# Antibody Fv edits against a Bacillota glutathione S-transferase domain-containing protein

Target sequence: MTKLELFYKDVCPYCQKVFRFIDKYNLRDKITFTNISSNPADKDRLIEVGGSVQVPCLFIDDKPMYESSDIIEYLKNNLVK

Starting Fv: VH: QVQLVQSGAEVKKPGSSVKVSCKASGGTSIGKIISWVRQAPGQGLEWMGWINIKVGNTNYAQKFQGRVIITADESSNTAYMELNSLKSEDTAVYYCAKSELFRSPDDDDDDFYVPAIWGQGTMVTVSS VL: DIVLTQTPLSLPVSLGDQASISCRSSQSLLNDNGNTYLHWYLQKPGQSPKLLIYKVSNRFSGVPDRFSGSGSGTDFTLKISRVEAEDLGVYFCSQGFPARRTTFGAGTKLELK

Structure prediction before any mutation:
Amino acid sequence: MTKLELFYKDVCPYCQKVFRFIDKYNLRDKITFTNISSNPADKDRLIEVGGSVQVPCLFIDDKPMYESSDIIEYLKNNLVK
Amino acid sequence: QVQLVQSGAEVKKPGSSVKVSCKASGGTSIGKIISWVRQAPGQGLEWMGWINIKVGNTNYAQKFQGRVIITADESSNTAYMELNSLKSEDTAVYYCAKSELFRSPDDDDDDFYVPAIWGQGTMVTVSS
Amino acid sequence: DIVLTQTPLSLPVSLGDQASISCRSSQSLLNDNGNTYLHWYLQKPGQSPKLLIYKVSNRFSGVPDRFSGSGSGTDFTLKISRVEAEDLGVYFCSQGFPARRTTFGAGTKLELK
Repeated sequence: MTKLELFYKDVCPYCQKVFRFIDKYNLRDKITFTNISSNPADKDRLIEVGGSVQVPCLFIDDKPMYESSDIIEYLKNNLVK
Repeated sequence: QVQLVQSGAEVKKPGSSVKVSCKASGGTSIGKIISWVRQAPGQGLEWMGWINIKVGNTNYAQKFQGRVIITADESSNTAYMELNSLKSEDTAVYYCAKSELFRSPDDDDDDFYVPAIWGQGTMVTVSS
Repeated sequence: DIVLTQTPLSLPVSLGDQASISCRSSQSLLNDNGNTYLHWYLQKPGQSPKLLIYKVSNRFSGVPDRFSGSGSGTDFTLKISRVEAEDLGVYFCSQGFPARRTTFGAGTKLELK
């Protein structure tokens, strides 16, 4: 099973864009959500593994994908079909 | 103070492979993200790929997918780039570049890595 | 992949001139977070590239303030207010961001008339 972890923060319009897509297609139970505003260790992990603190960022089996449009395209093609 | 020292020049035959090393000197770490960039004689810079050393993730340029292998040995403070199935058009100077983490002075939420420290380059010549 | 087109490819100058180098991207470089990860490098003859400007307009440590970068979206400019001999070489724009493929422009050679 592909492991999906979506990094986000409070007050993030492009994170909300991804959330709206996830909610539209009922994908919440397939994705772990990680808020970097509430946990410094998760922010540090995003930087170390992803290479940037930018959110939204989707880890796909621990590999980073940035940019909301790319993330939505991935979810659409792989989880919605 | 941080220096990246690359292995010496190599002359190779078509169809063979080359493995270039890149070692941090001066008692400093090779870092977390190392990129490899090449430059054919008289030409511009061509990005080949990078490795996140701590995680082992790689990302390769499409042109080199299947021919390039980027690895690192954190214990020896060394990164490597191996290019297989060499052709004459692979004749180039090969650079390693260490990315530095920059924290934006005006935005605490804009930490990112960018290549900043470059090795001296390694000339690889592919000829019959 | 994102194509970066630099103009001019050769820029002859006299010392003391103002110089301007253009970089145009095949698509917008504006990221979700509002930042643009376009960078400038200088490669002096016989040397490795050196980082000059990161994120459009930020000078790297030790880079003189006669260098300035600007632009947004697809159009970017590097300016040198008064060219000095140490500024001669080839200038490359680059776009790159973690998890994304990096690309370079073809270079602009800044040379004496």

The site on this glutathione S-transferase domain-containing protein centred on the Gly51–Pro56 loop. It was flanked by a helix bearing Lys43, Ile47 and Glu48, and by a stretch containing Tyr66, Glu67, Ser68 and Asp70. All structures and binding outcomes described here were computed, and none was measured.

Each candidate was made from, and compared with, the best design so far, termed the parent. Numbering is sequential along each chain.

## Light-chain p.Phe97His

Light-chain Phe97 lay against target Ser52, Gln54 and Tyr66. Histidine gave a predicted loss, with no reliable bound pose. A smaller, more polar ring may have covered this patch less well.

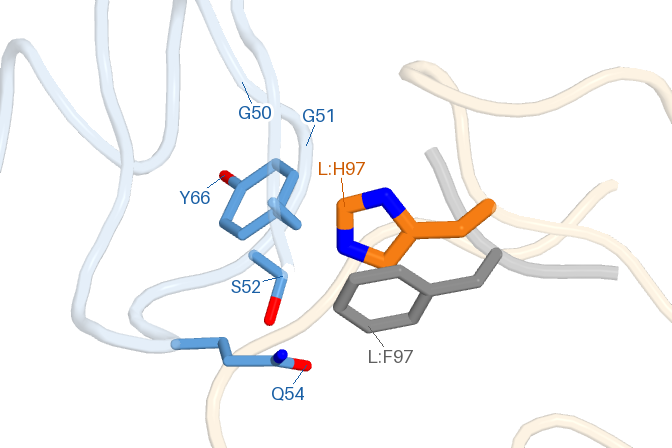
Light-chain p.Phe97His (old side chain gray, new orange) beside target Ser52, Gln54 and Tyr66 (blue). Each close-up shows one of several predicted models, with close polar atoms joined by dashes; only those that persist from model to model count as bonds in the text.

## Heavy-chain p.Asn57Met / light-chain p.Asp32His/p.Pro98Ala

Heavy-chain Asn57 grazed target Val49 and Asp62–Pro64. Light-chain Asp32 touched target Tyr14 and hydrogen-bonded to Glu67 and Ser68, while light-chain Pro98 rested on target Gly51. The predicted loss was large, and the complex uncertain. Disrupted bonding to Ser68 was one possible cause.

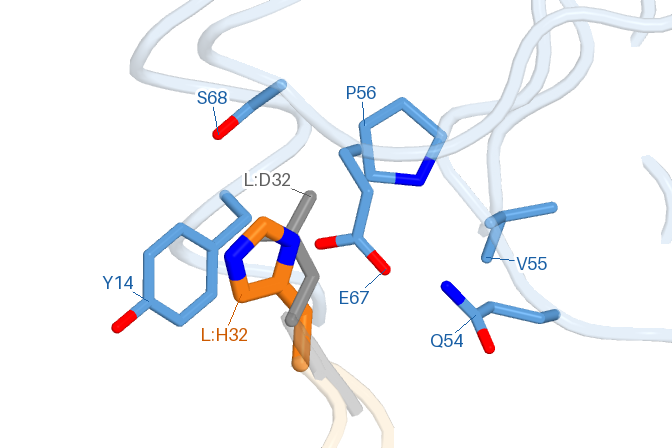
Light-chain p.Asp32His near target Tyr14, Glu67 and Ser68.

## Light-chain p.Asn31Asp/p.Asp32His/p.Pro98Glu

Light-chain Asn31 hydrogen-bonded to target Gln54 and Glu67, and Asp32 and Pro98 made the contacts just described. A large predicted loss followed, without a dependable pose. Asp31 may have been repelled by target Glu67, although no edit was isolated.

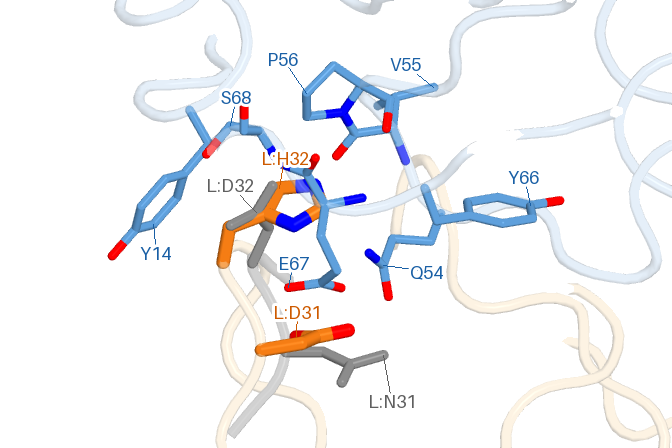
Light-chain p.Asn31Asp/p.Asp32His, overlaid on the parent's pose, near target Gln54, Glu67 and Ser68.

## Heavy-chain p.Asp110Ile / light-chain p.Asn31Leu

Hydrophobic residues replaced heavy-chain Asp110, which brushed target Val53, and light-chain Asn31, the partner of target Gln54 and Glu67. This candidate showed a large predicted loss and could not be placed reliably. Leucine's inability to form side-chain hydrogen bonds may have contributed.

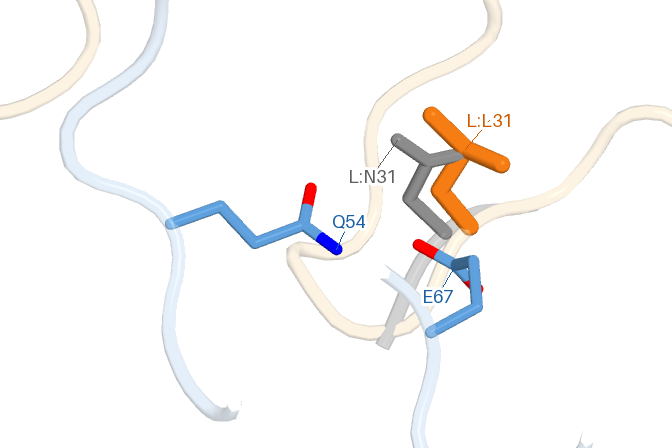
Light-chain p.Asn31Leu beside target Gln54 and Glu67.

## Heavy-chain p.Asp109Asn / light-chain p.Phe97Thr

Heavy-chain Asp109 formed salt bridges with target Lys9 and Lys43, and light-chain Phe97 covered the patch around target Tyr66. Editing both brought a large predicted loss and an unresolved pose. Removal of the charge, the ring or both could have been responsible.

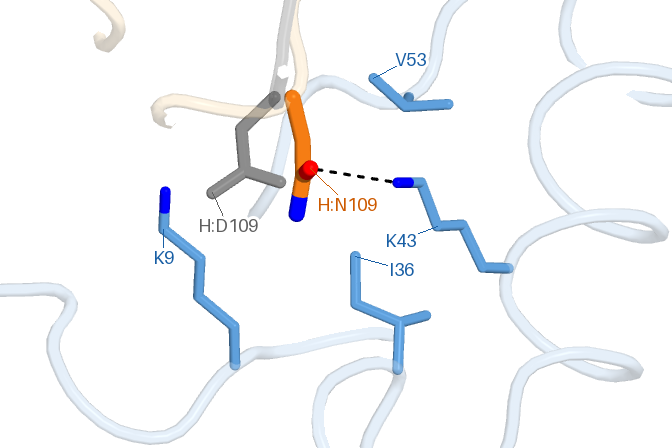
Heavy-chain p.Asp109Asn near target Lys9 and Lys43.

## Heavy-chain p.Asp111Gly / light-chain p.Ala99Lys

Heavy-chain Asp111 touched target Ile47 and Val53, and its backbone bonded to Ser52 and Val53. Light-chain Ala99 sat against target Pro64 and Tyr66. The result was a large predicted loss, with no trustworthy pose. Glycine may have loosened the loop, or lysine may have been too bulky.

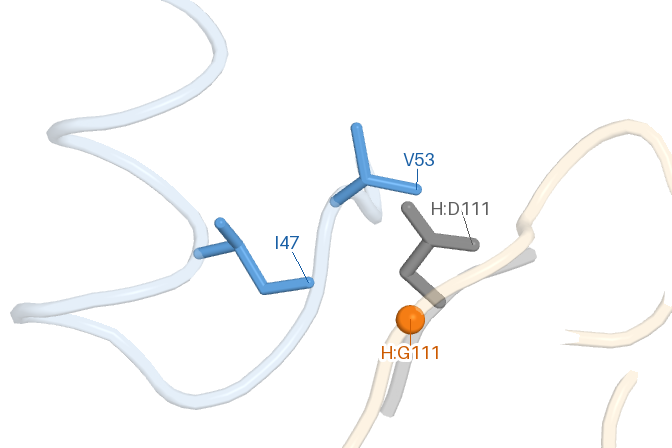
Heavy-chain p.Asp111Gly beside target Ile47 and Val53.

## Heavy-chain p.Lys32His

Heavy-chain Lys32, in CDR-H1, formed a salt bridge with target Glu48. Histidine produced a predicted gain and was carried forward. It lay against Glu48 and hydrogen-bonded to its backbone, suggesting that close fit mattered more here than charge pairing.

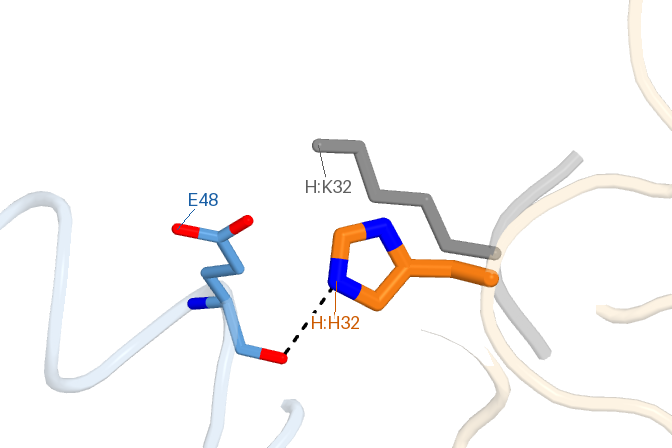
Heavy-chain p.Lys32His beside target Glu48.

## Heavy-chain p.Leu101Thr/p.Asp110Thr / light-chain p.Phe97Pro

Heavy-chain Leu101 contacted target Ile47, heavy-chain Asp110 skimmed Val53, and light-chain Phe97 met Ser52, Gln54 and Tyr66. The combination incurred a large predicted loss, leaving the pose in doubt. Shrinking the leucine and phenylalanine plausibly cost nonpolar packing.

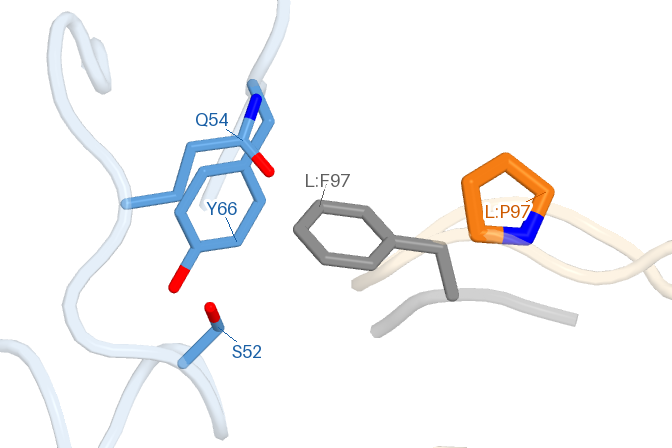
Light-chain p.Phe97Pro near target Ser52, Gln54 and Tyr66.

## Light-chain p.Asn33Asp

Light-chain Asn33, in CDR-L1, touched and hydrogen-bonded to target Gln54. Aspartate caused a large predicted loss, and no credible complex emerged. Because the shape was nearly conserved, the added charge or missing hydrogen-bond donor was the likely cause.

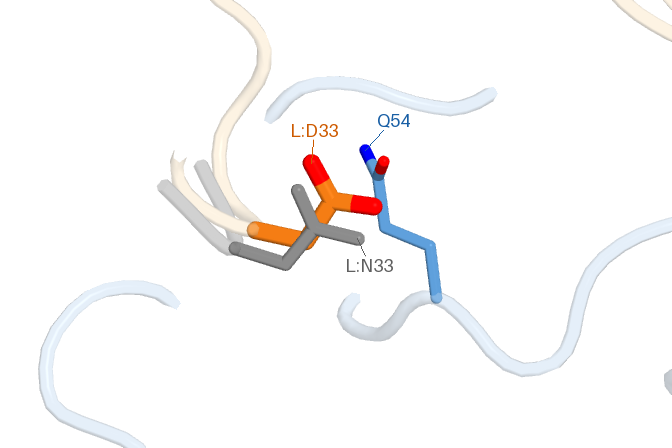
Light-chain p.Asn33Asp beside target Gln54.

## Heavy-chain p.Tyr113Leu

Heavy-chain Tyr113 lay over target Gly51, their backbones hydrogen-bonded. With leucine, the predicted loss was large and the placement unreliable. A flat ring probably suited the exposed glycine backbone better than a branched side chain.

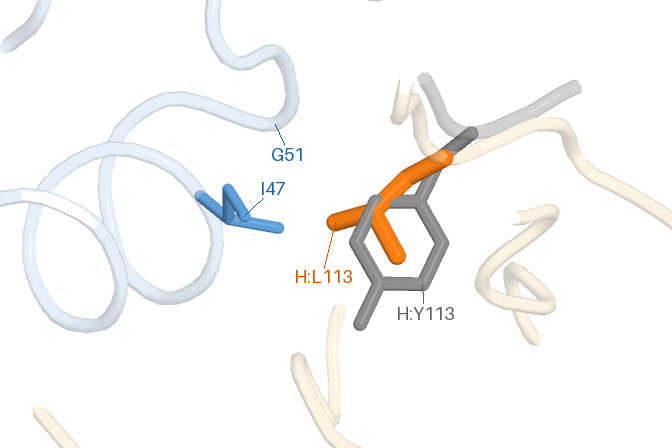
Heavy-chain p.Tyr113Leu near target Ile47 and Gly51.

## Light-chain p.Asn33Asp/p.Ala99Val

Light-chain Asn33 bonded to target Gln54, and light-chain Ala99 touched Pro64 and Tyr66. The pair of edits gave a predicted loss. Asp33 still touched Gln54 but lacked the hydrogen bond, while Val99 met Gln54 and Tyr66. The loss was milder than with Asp33 alone, so valine may have partly compensated.

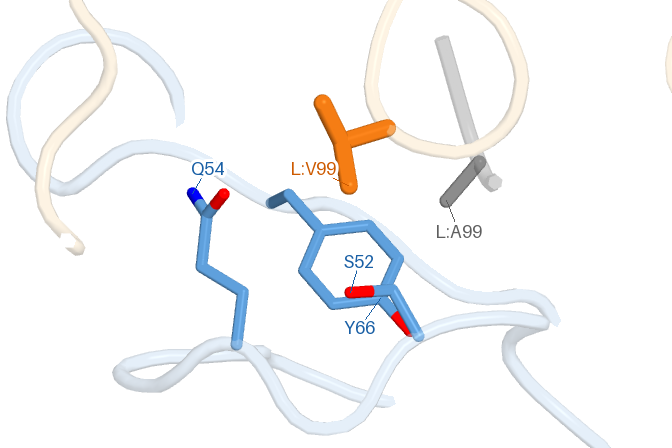
Light-chain p.Ala99Val near target Gln54 and Tyr66, with the parent overlaid on the candidate's pose.

## Heavy-chain p.Ile33Thr / light-chain p.Phe97Met/p.Arg100Lys

Heavy-chain Ile33 grazed target Gly51, light-chain Phe97 contacted Ser52, Gln54 and Tyr66, and light-chain Arg100 formed a salt bridge with Asp70. A predicted gain made this candidate the parent.

Thr33 had no persistent contact, Met97 lay along target Tyr66 and Glu67, and Lys100 kept the salt bridge. Heavy-chain Tyr113 newly engaged target Ile47 and Glu48, while some other heavy-chain contacts lapsed. Flexible methionine may have let the interface settle differently, but the edits could not be credited separately.

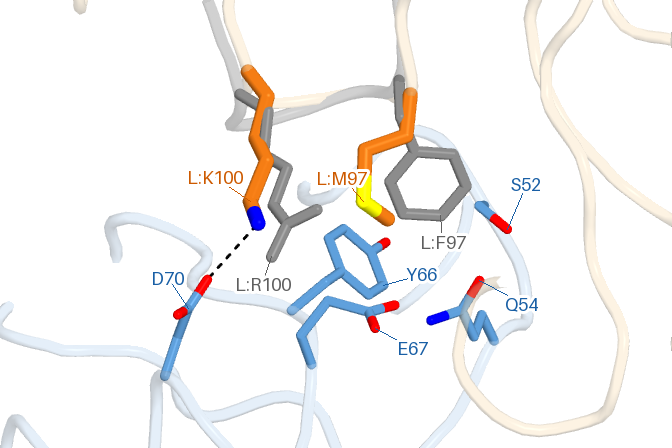
Light-chain p.Phe97Met/p.Arg100Lys near target Tyr66, Glu67 and Asp70.

## Heavy-chain p.Asp111Arg / light-chain p.Asn33Asp/p.Met97Phe

Heavy-chain Asp111 touched target Ile47 and Val53. Light-chain Asn33 now bonded to the backbone of target Val55, and light-chain Met97 met Tyr66 and Glu67. A large predicted loss resulted.

Arg111 formed a salt bridge with target Asp44 but approached the like-charged Lys43. Asp33 touched target Gln54 without bonding to Val55, and Phe97 contacted target Ser52 and Tyr66. Earlier results made Asp33 the leading suspect.

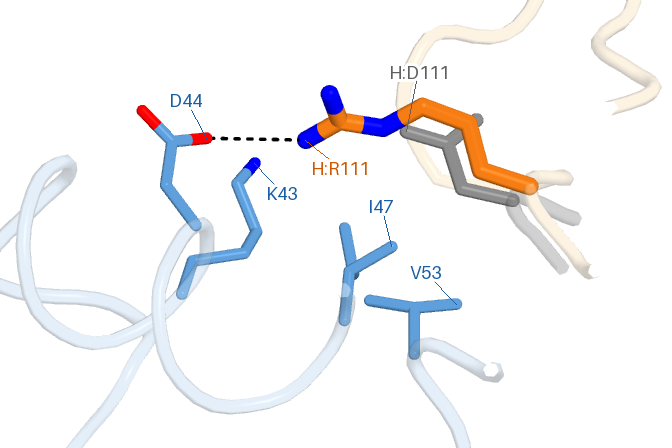
Heavy-chain p.Asp111Arg near target Lys43, Asp44, Ile47 and Val53.

## Light-chain p.Asn33Asp in the Met97 parent

Light-chain Asn33, bonded to the target Val55 backbone, was edited alone. The predicted loss was again large, with no well-defined pose. This supported a need for a neutral hydrogen-bond donor and showed that the edit could suffice to explain the preceding result.

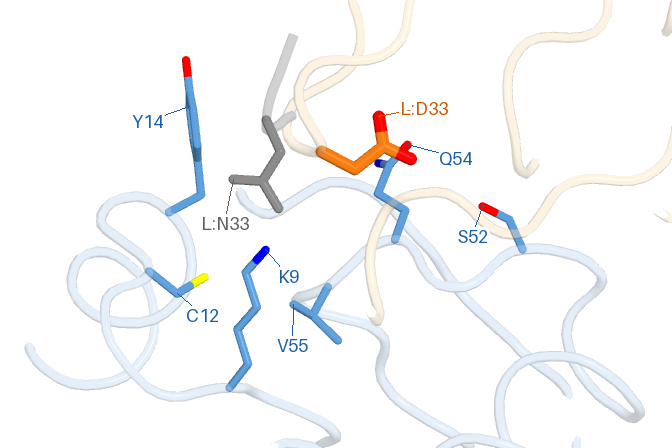
Light-chain p.Asn33Asp, overlaid on the parent's pose, near target Tyr14, Gln54 and Val55.

## Heavy-chain p.Ile53Leu/p.Asp111Arg

Heavy-chain Ile53 made no lasting target contact, whereas Asp111 touched target Ile47 and Val53 and paired with the latter's backbone. The edits yielded a predicted gain, and both were retained.

Leu53 remained out of steady contact, and Arg111 kept the Ile47 packing and backbone bond. Heavy-chain Asp109 left target Lys9 for Lys43, replacing heavy-chain Asp108 there. Arginine's long aliphatic stem may have suited Ile47, although a contribution from Leu53 was not excluded.

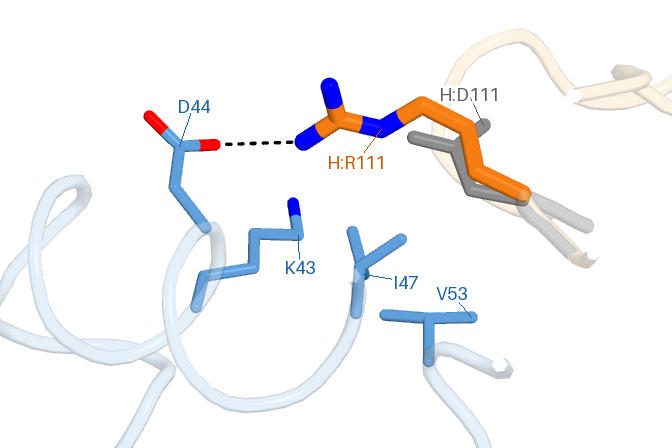
Heavy-chain p.Asp111Arg beside target Lys43, Asp44, Ile47 and Val53.

## Heavy-chain p.Phe112Tyr

Heavy-chain Phe112 rested on target Ser52. Tyrosine left predicted binding essentially unchanged, and the parent was kept. The contact persisted, so the hydroxyl apparently added little.

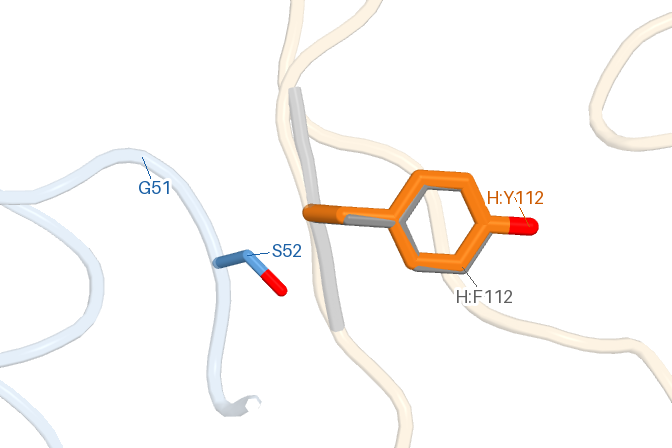
Heavy-chain p.Phe112Tyr near target Gly51 and Ser52.

## Heavy-chain p.Arg111Asn/p.Phe112Met

Heavy-chain Arg111 engaged target Ile47 and the Val53 backbone, while heavy-chain Phe112 touched Ser52. Replacing both led to a large predicted loss. The new residues preserved these contacts and salt bridges appeared nearby, so the contacts did not explain the outcome.

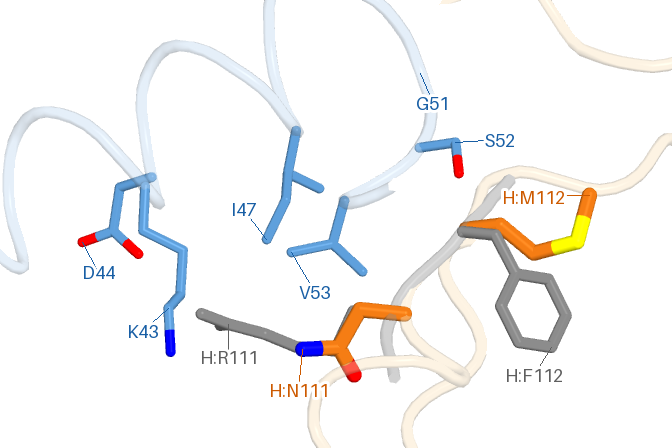
Heavy-chain p.Arg111Asn/p.Phe112Met near target Ile47, Ser52 and Val53.

## Light-chain p.Met97Gln

Light-chain Met97 lay along target Tyr66 and Glu67. Glutamine brought a predicted loss and held no stable target contact. Being similar in length but polar, it probably favored solvent over this surface.

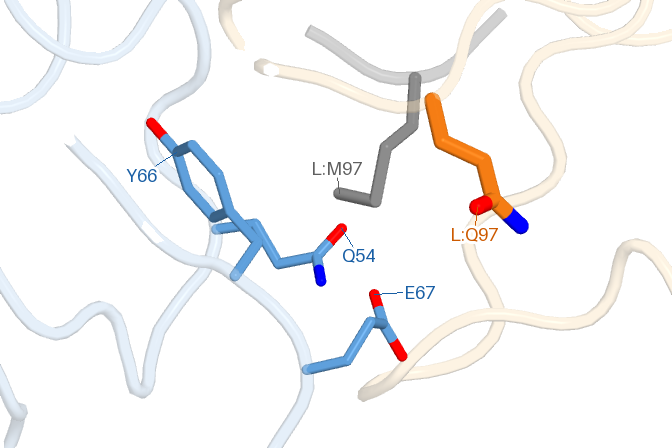
Light-chain p.Met97Gln near target Gln54, Tyr66 and Glu67.

## Heavy-chain p.Lys32His/p.Ile33Thr/p.Ile53Leu/p.Asp111Arg / light-chain p.Phe97Met/p.Arg100Lys

The best design carried these edits. It showed a large predicted gain over the starting Fv, and its interface was modelled with confidence.

Final Fv: VH: QVQLVQSGAEVKKPGSSVKVSCKASGGTSIGHTISWVRQAPGQGLEWMGWINLKVGNTNYAQKFQGRVIITADESSNTAYMELNSLKSEDTAVYYCAKSELFRSPDDDDDRFYVPAIWGQGTMVTVSS VL: DIVLTQTPLSLPVSLGDQASISCRSSQSLLNDNGNTYLHWYLQKPGQSPKLLIYKVSNRFSGVPDRFSGSGSGTDFTLKISRVEAEDLGVYFCSQGMPAKRTTFGAGTKLELK

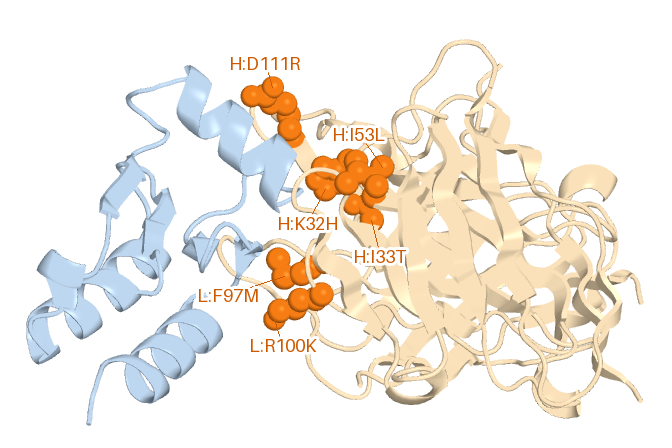
The final complex, with the target pale blue, the Fv pale orange and side chains differing from the start as orange spheres.

In the heavy chain, the predictions favored a CDR-H3 whose backbone paired with target Val53 and Gly51 through positions 111 and 113. Preferred side chains were tyrosine at 113, either phenylalanine or tyrosine at 112, and histidine at 32 against target Glu48. Arginine at 111 and an acid at 109, facing target Lys43, were supported only by combined edits.

In the light chain, the predictions favored nonpolar packing from position 97 onto target Tyr66, and a neutral amide at 33 near target Gln54 and Val55. The best design also kept Asn31 and Asp32 against target Glu67 and Ser68, and a positive charge at 100 opposite target Asp70. The clearest choices to avoid were aspartate at light-chain 33, polar residues at light-chain 97 and leucine at heavy-chain 113.